# Reading the interface between a minibinder and an AIM24 family protein

Let's begin with the surface our binder covers: a patch of strands and loops, rich in acidic side chains, on an AIM24 family protein from Actinomycetes. Everything here, structures and outcomes alike, is computed rather than measured, with binding predicted from a model's assessment of the interface.

Here is the target, possibly one domain of the full protein: MRFLVRADRDMTVVFEPTAEEVSLKPGETLTVEWFAEKTDGMVSLEEGDLVVSAPSGGYSRVWGSDGAEIYVGPDSGDDAR

And here is our starting binder, 85 residues long: SNFKLIGKRAKKKSDNTVKVKLFILLDDGLIVKVEADVTKKGDELDIKLKVFVGNYPPYEKVPVSDDLIDFIKEKVTSIANAKFQ

Predicted starting complex, target first:
Amino acid sequence: MRFLVRADRDMTVVFEPTAEEVSLKPGETLTVEWFAEKTDGMVSLEEGDLVVSAPSGGYSRVWGSDGAEIYVGPDSGDDAR
Amino acid sequence: SNFKLIGKRAKKKSDNTVKVKLFILLDDGLIVKVEADVTKKGDELDIKLKVFVGNYPPYEKVPVSDDLIDFIKEKVTSIANAKFQ
């Protein structure tokens, strides 16, 4: 599954389970892709932060608007070398 | 038993309160989420824990070993004390 996060203000995006954070300025975007067999991924608002939780046993890969990949923790299936 | 802390996040809520979130990888590949509410009472910490599996509410409470509880309390204490400095 792939989706876009677009900020309309300064905001922090938190990636779980790794707890890595990405700061966005107004107009900036992240492309997020979940790599998982399960479909229980979650997006929530927690005290002004957008929290993106990968599906159980899966992981997130994230790219900025310039197409550069952003580190958001190791792949959750780090058996995936 | 091998426990690996794979993610941690803490937010100070007041001079004497901190909220801690942990993600712990267990030997069998299961990831548990810990939510801890920590209150500083003098030189002591009052810690209230919830341990879950899965991403969706209502969270399933997980029976946890004494060893896992000890690991959690050690990590929460360390993280909370760093936030109180």
């Amino acid at each position: 599954m792939r989706f876009l996060v677009r900020a309309d203000r300064d905001m922090t995006v938190v990636f779980e389970p790794t707890a890595e954070e990405v700061s966005l300025k107004p107009g900036e975007t992240l492309t997020v892709e979940w790599f998982a067999e399960k479909t229980d991924g979650m997006v929530s608002l927690e005290e002004g932060d957008l929290v993106v939780s990968a599906p159980s046993g899966g992981y997130s890969r994230v790219w900025g608007s310039d197409g550069a990949e952003i580190y958001v923790g190791p792949d959750s299936g780090d058996d995936a070398r | 038993s091998n426990f690996k802390l794979i993610g941690k996040r803490a937010k100070k809520k007041s001079d004497n309160t901190v909220k801690v979130k942990l993600f712990i990888l267990l030997d069998d590949g299961l990831i548990v989420k810990v939510e801890a509410d920590v209150t500083k009472k003098g030189d002591e910490l009052d810690i209230k824990l919830k341990v879950f599996v899965g991403n969706y509410p209502p969270y399933e409470k997980v029976p946890v070993s004494d060893d896992l509880i000890d690991f959690i309390k050690e990590k929460v204490t360390s993280i909370a004390n760093a936030k109180f400095q």

At each step we edit the best design so far, the incumbent, and compare the variant with it.

## 1. Lys33Arg and Glu35Lys

Relative to the starting design, Lys33Arg with Glu35Lys gives an equivalent predicted binder. Both positions lie on the binder's third strand, and neither begins with a steady target contact. Arg33 now forms a salt bridge with target Glu16, while Lys35 finds no partner. Meanwhile, binder Arg9 loses its bridge to target Glu21, so the gain may simply be offset. We keep neither edit.

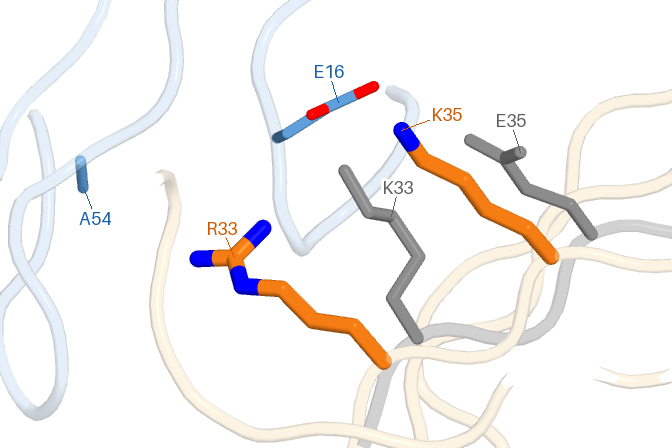
Lys33Arg and Glu35Lys with target Glu16 and Ala54, showing old side chains in gray, new ones in orange and target residues in blue. Dashes in these pictures mark polar contacts in a single prediction; the text follows the consensus of the predictions, so the two can differ.

## 2. Lys33Arg

On its own, Lys33Arg seems to leave predicted affinity intact. Arginine again reaches target Glu16, and binder Arg9 adds a salt bridge to target Glu46. Why no gain? Perhaps these charges are nearly as comfortable in water as paired with each other. The incumbent stays.

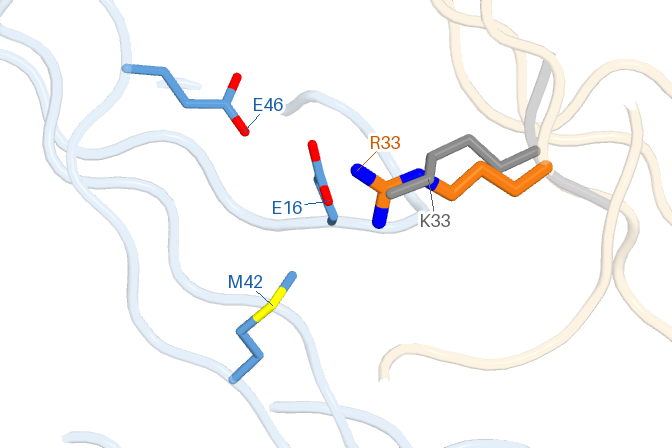
Lys33Arg with target Glu16, Met42 and Glu46.

## 3. Leu5Glu

The Leu5Glu variant is modelled to engage the target about as strongly as the incumbent does. Neither side chain at this first-strand position makes steady contact with the target. In a binder loop, Pro57 settles against target Met42, while Tyr56 gives up a hydrogen bond to the backbone of target Thr39. We leave this edit behind.

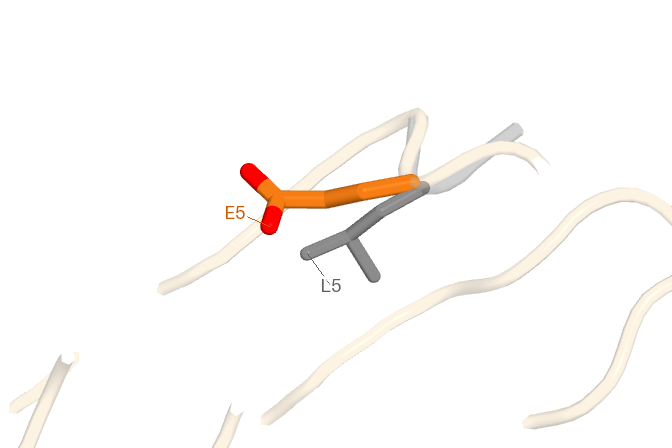
Leu5Glu, with no target residue close enough to draw.

## 4. Glu74Asn

The Glu74Asn variant probably binds as strongly as the incumbent, by this prediction. The position is on the binder's helix, with no steady target contact before or after. Removing a negative charge might suit an acidic target, but apparently matters little out here. The starting design remains in place.

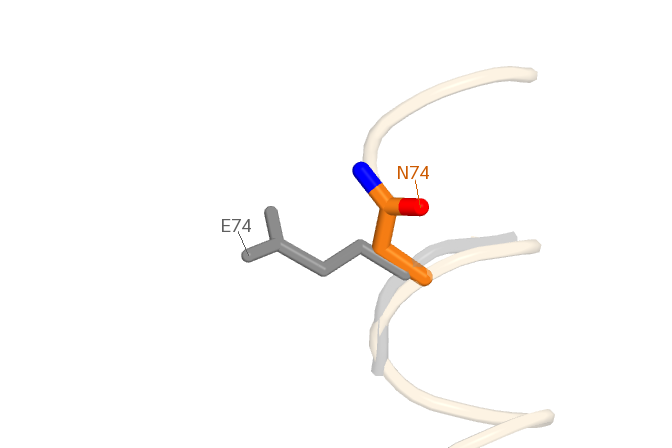
Glu74Asn, with no target residue near enough to show.

## 5. Lys33Arg and Val51Pro

Together, Lys33Arg and Val51Pro help predicted binding. Yet Arg33 only grazes target Glu46, and binder loop position 51 has no steady contact as valine or proline. Binder Asn55 even loses its hydrogen bond to the backbone of target Ala54, and binder Tyr56 lets go of target Thr39 and Asp40.

The contacts don't explain this gain. Since Lys33Arg alone was neutral, we can suspect that proline shapes the loop by restricting its backbone, though it may need the arginine too. Both edits enter the new incumbent.

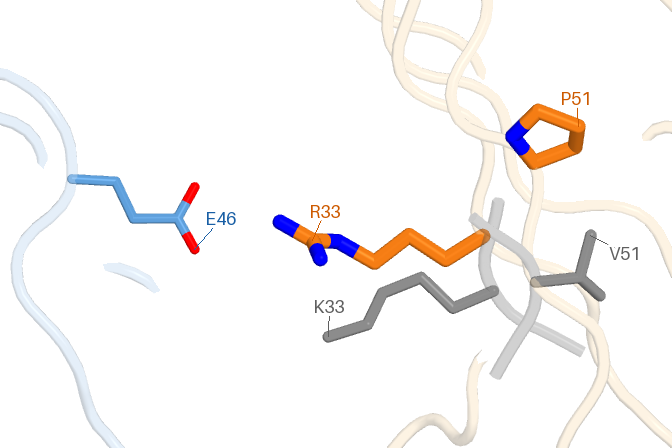
Lys33Arg and Val51Pro with target Glu46.

## 6. Tyr56Phe

Relative to the incumbent, Tyr56Phe yields a comparable predicted binder. This loop tyrosine only brushes target Pro17, Ala54 and Ser56, whereas phenylalanine rests against target Ser53 and Pro55. Binder Arg9 also packs against target Glu21. The hydroxyl looks dispensable at this stage, but removing it brings no advantage, so tyrosine stays.

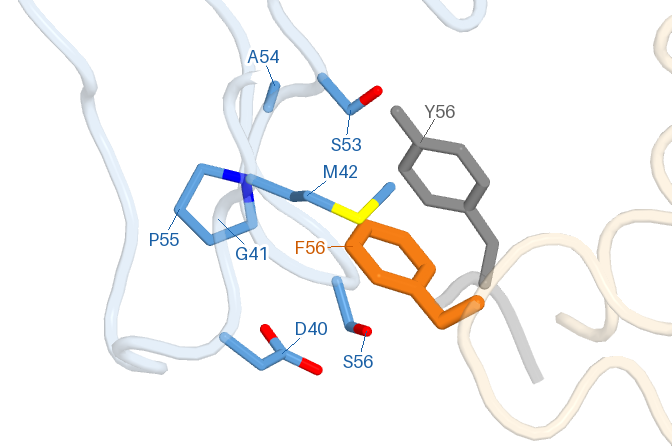
Tyr56Phe, with the old binder laid onto the new pose, beside target Asp40, Gly41, Met42 and Ser53 through Ser56.

## 7. Lys21Trp

Lys21Trp seems to enhance affinity in the model. On the binder's second strand, lysine forms salt bridges with target Glu16 and Glu46; tryptophan abandons both and lies against target Glu47. Binder Tyr59 also gains contact with target Met42, although binder Glu35 comes close to the like-charged target Glu46.

Remember that glutamate has a nonpolar stem as well as a charged tip. Covering it with a broad ring may be worth more than the lost ion pairs. We carry Trp21 forward.

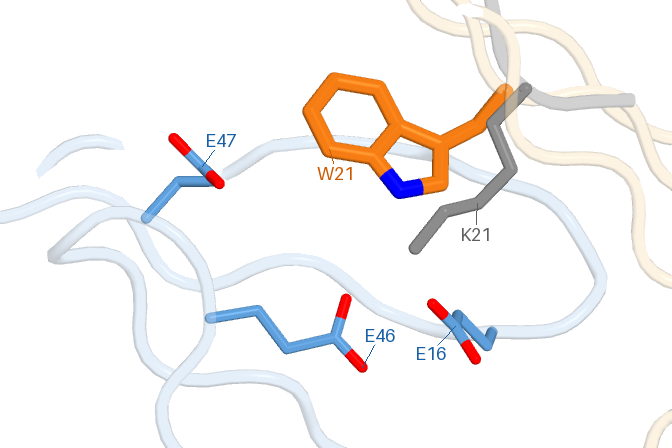
Lys21Trp with target Glu16, Glu46 and Glu47.

## 8. Arg9Tyr

The Arg9Tyr variant is predicted to engage the target less strongly than the incumbent does. From the first strand, arginine leans on target Val14 and bridges to target Glu21 and Asp49. Tyrosine keeps Val14, adds packing against target Glu16 and Ala19, and hydrogen-bonds to Glu16. But a neutral ring cannot make salt bridges, and this acidic pair seems to need them. Arg9 stays.

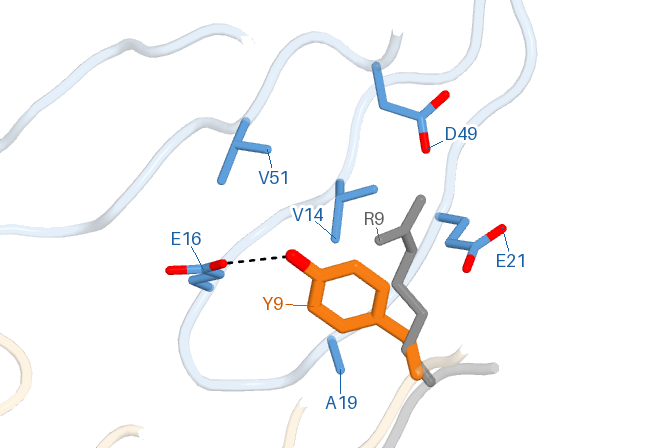
Arg9Tyr with target Val14, Glu16, Ala19, Glu21, Asp49 and Val51.

## 9. Lys13Gln

The Lys13Gln variant is expected to bind about as strongly as the incumbent. Farther along the first strand, lysine pairs with target Glu47, while glutamine has no steady partner. Binder Lys11 and Trp21 also lose contacts with Glu47, and binder Tyr56 gains a hydrogen bond to the backbone of target Ala54. This salt bridge appears more expendable than those of Arg9, but with nothing gained, we keep lysine.

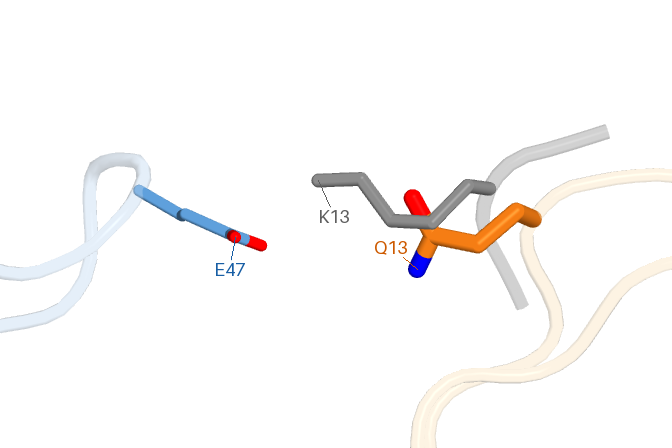
Lys13Gln with target Glu47.

## 10. Phe23Ala

The Phe23Ala change badly hurts predicted binding. Phenylalanine, on the second strand, covers target Glu16, Pro17 and Ala19. With alanine, the model can no longer place the binder reliably, so we have no new contacts to read. Aromatic rings sit well against proline, and a methyl group presumably leaves too much of this patch bare. We reject the edit.

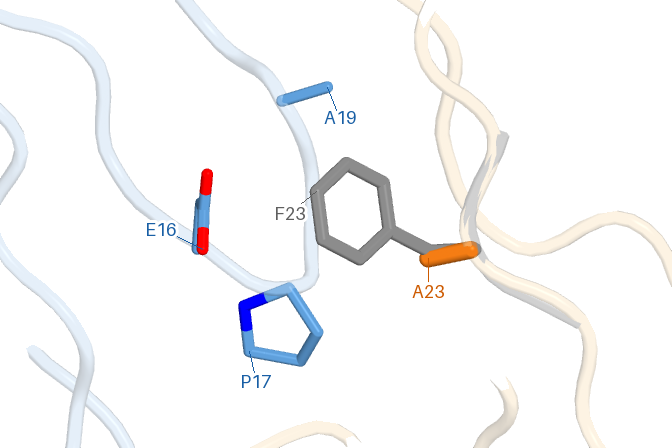
Phe23Ala, laid onto the earlier design's pose, with target Glu16, Pro17 and Ala19.

## 11. Phe23Arg and Asn55Asp

Relative to the incumbent, Phe23Arg with Asn55Asp makes a far poorer predicted binder. Again there is no trustworthy pose. Arginine puts a charge where the ring covered target Glu16, Pro17 and Ala19. Aspartate replaces a loop asparagine that just skimmed target Glu16 and Pro17, and could repel the glutamate. Given the previous step, losing the ring is a likely cause, but we cannot separate the two edits. Neither is kept.

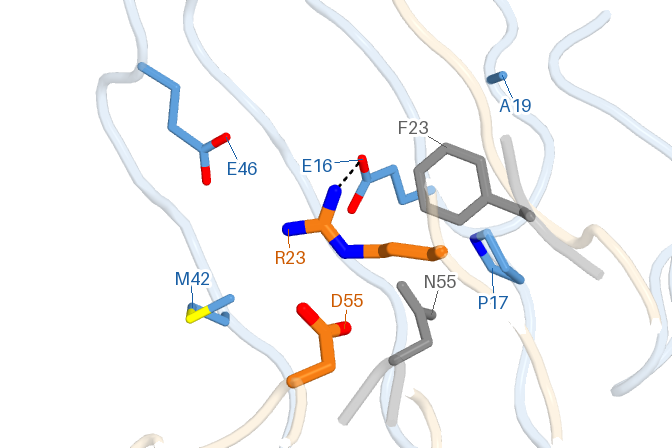
Phe23Arg and Asn55Asp with target Glu16, Pro17, Ala19, Met42 and Glu46.

## 12. Val53Asn

Val53Asn appears to raise predicted affinity. Neither residue at this binder loop position steadily touches the target; the changes are elsewhere. Binder Tyr56 moves from target Pro55 to target Glu16 and Pro17, and binder Arg33 packs against Glu16. Binder Lys11 and Trp21 lose contacts with target Glu47. Asparagine is often at home in turns, so it may reshape the loop, although the contacts give no direct explanation. This becomes our incumbent.

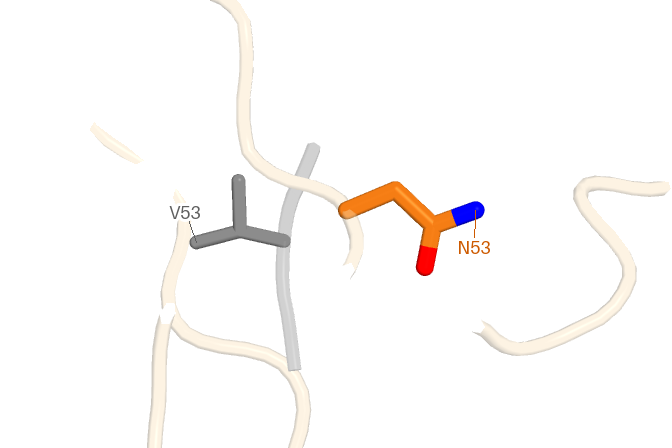
Val53Asn, with no target residue within drawing distance.

## 13. Arg33Phe

The Arg33Phe variant is modelled to engage the target far less strongly than the incumbent does. By now, this third-strand arginine lies along target Glu16 and forms salt bridges with both Glu16 and Glu46. With phenylalanine, no dependable pose emerges. Lysine served here earlier, so the likely requirement is a flexible, positive side chain beside these acids. We retain Arg33.

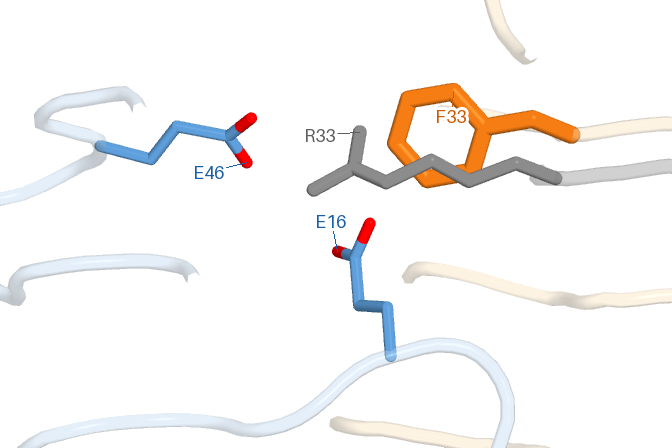
Arg33Phe with target Glu16 and Glu46.

## 14. Phe23Tyr

The Phe23Tyr variant probably binds less strongly, according to the model. The ring still covers target Glu16, Pro17 and Ala19, and now hydrogen-bonds to Glu16. Binder Lys19 gains packing against target Glu47, and binder Tyr56 bonds to the Glu16 backbone. However, binder Pro58 leaves target Ser56, and binder Tyr59 leaves target Asp40. Accommodating the hydroxyl may shift the binder at that loop's expense. Phenylalanine stays.

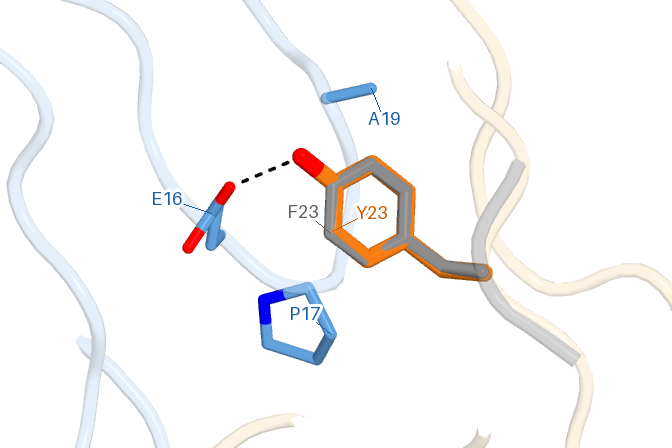
Phe23Tyr with target Glu16, Pro17 and Ala19.

## 15. Pro58Met

The Pro58Met change helps computed binding. In the binder's loop, proline reaches only target Ser56, while methionine extends across target Gly41, Ser53 and Ser56. A long, flexible side chain plausibly fills the space over these small residues. Its neighbors rearrange too: binder Tyr56 trades packing against target Glu16, Pro17 and Ser53 for packing against Met42 and a hydrogen bond to Glu46. Binder Tyr59 now hydrogen-bonds to target Glu16. We adopt Met58.

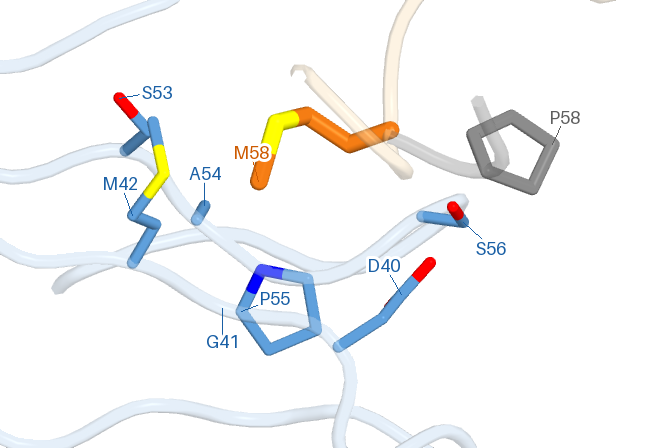
Pro58Met with target Asp40, Gly41, Met42 and Ser53 through Ser56.

## 16. Met58Thr

Relative to the incumbent, Met58Thr makes a poorer predicted binder. Threonine gives up methionine's contacts with target Gly41, Ser53 and Ser56, and merely skims target Asp40. Binder Tyr56 swings from target Met42 and Glu46 back to Glu16 and Pro17, and binder Tyr59 loses Pro17. Like proline, threonine seems too short to span the patch. Met58 stays.

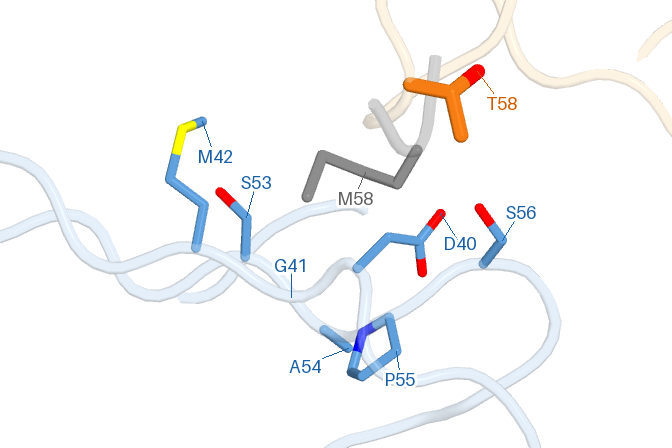
Met58Thr with target Asp40, Gly41, Met42 and Ser53 through Ser56.

## The best design and what the target favors

Our best design carries Lys21Trp, Lys33Arg, Val51Pro, Val53Asn and Pro58Met. It is predicted to bind far better than the start, with a confidently modelled interface.

Here is its sequence: SNFKLIGKRAKKKSDNTVKVWLFILLDDGLIVRVEADVTKKGDELDIKLKPFNGNYPMYEKVPVSDDLIDFIKEKVTSIANAKFQ

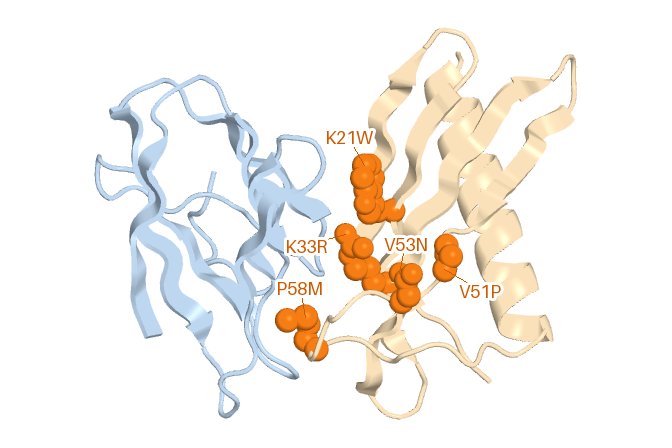
The final complex, with the target pale blue, the binder pale orange and side chains that differ from the start as orange spheres.

So what does this target want? The predictions favor nonpolar cover around target Pro17, supplied by binder Phe23 with Ile6, Ile31 and Tyr59. They favor positive charge at binder position 9, facing target Glu21 and Asp49, and at position 33, facing target Glu16 and Glu46. They also favor tryptophan at binder position 21, beside target Glu47, and a long nonpolar side chain at position 58, over target Gly41, Ser53 and Ser56. Binder Pro51 and Asn53 belong to improved designs without steadily touching the target, so loop shape probably matters too.

The predictions argue against shrinking Phe23 or adding polarity to it, replacing either key arginine with an aromatic ring, and shortening Met58. An extra salt bridge or hydrogen bond is not enough by itself, so always ask what the rest of the interface gives up to make it.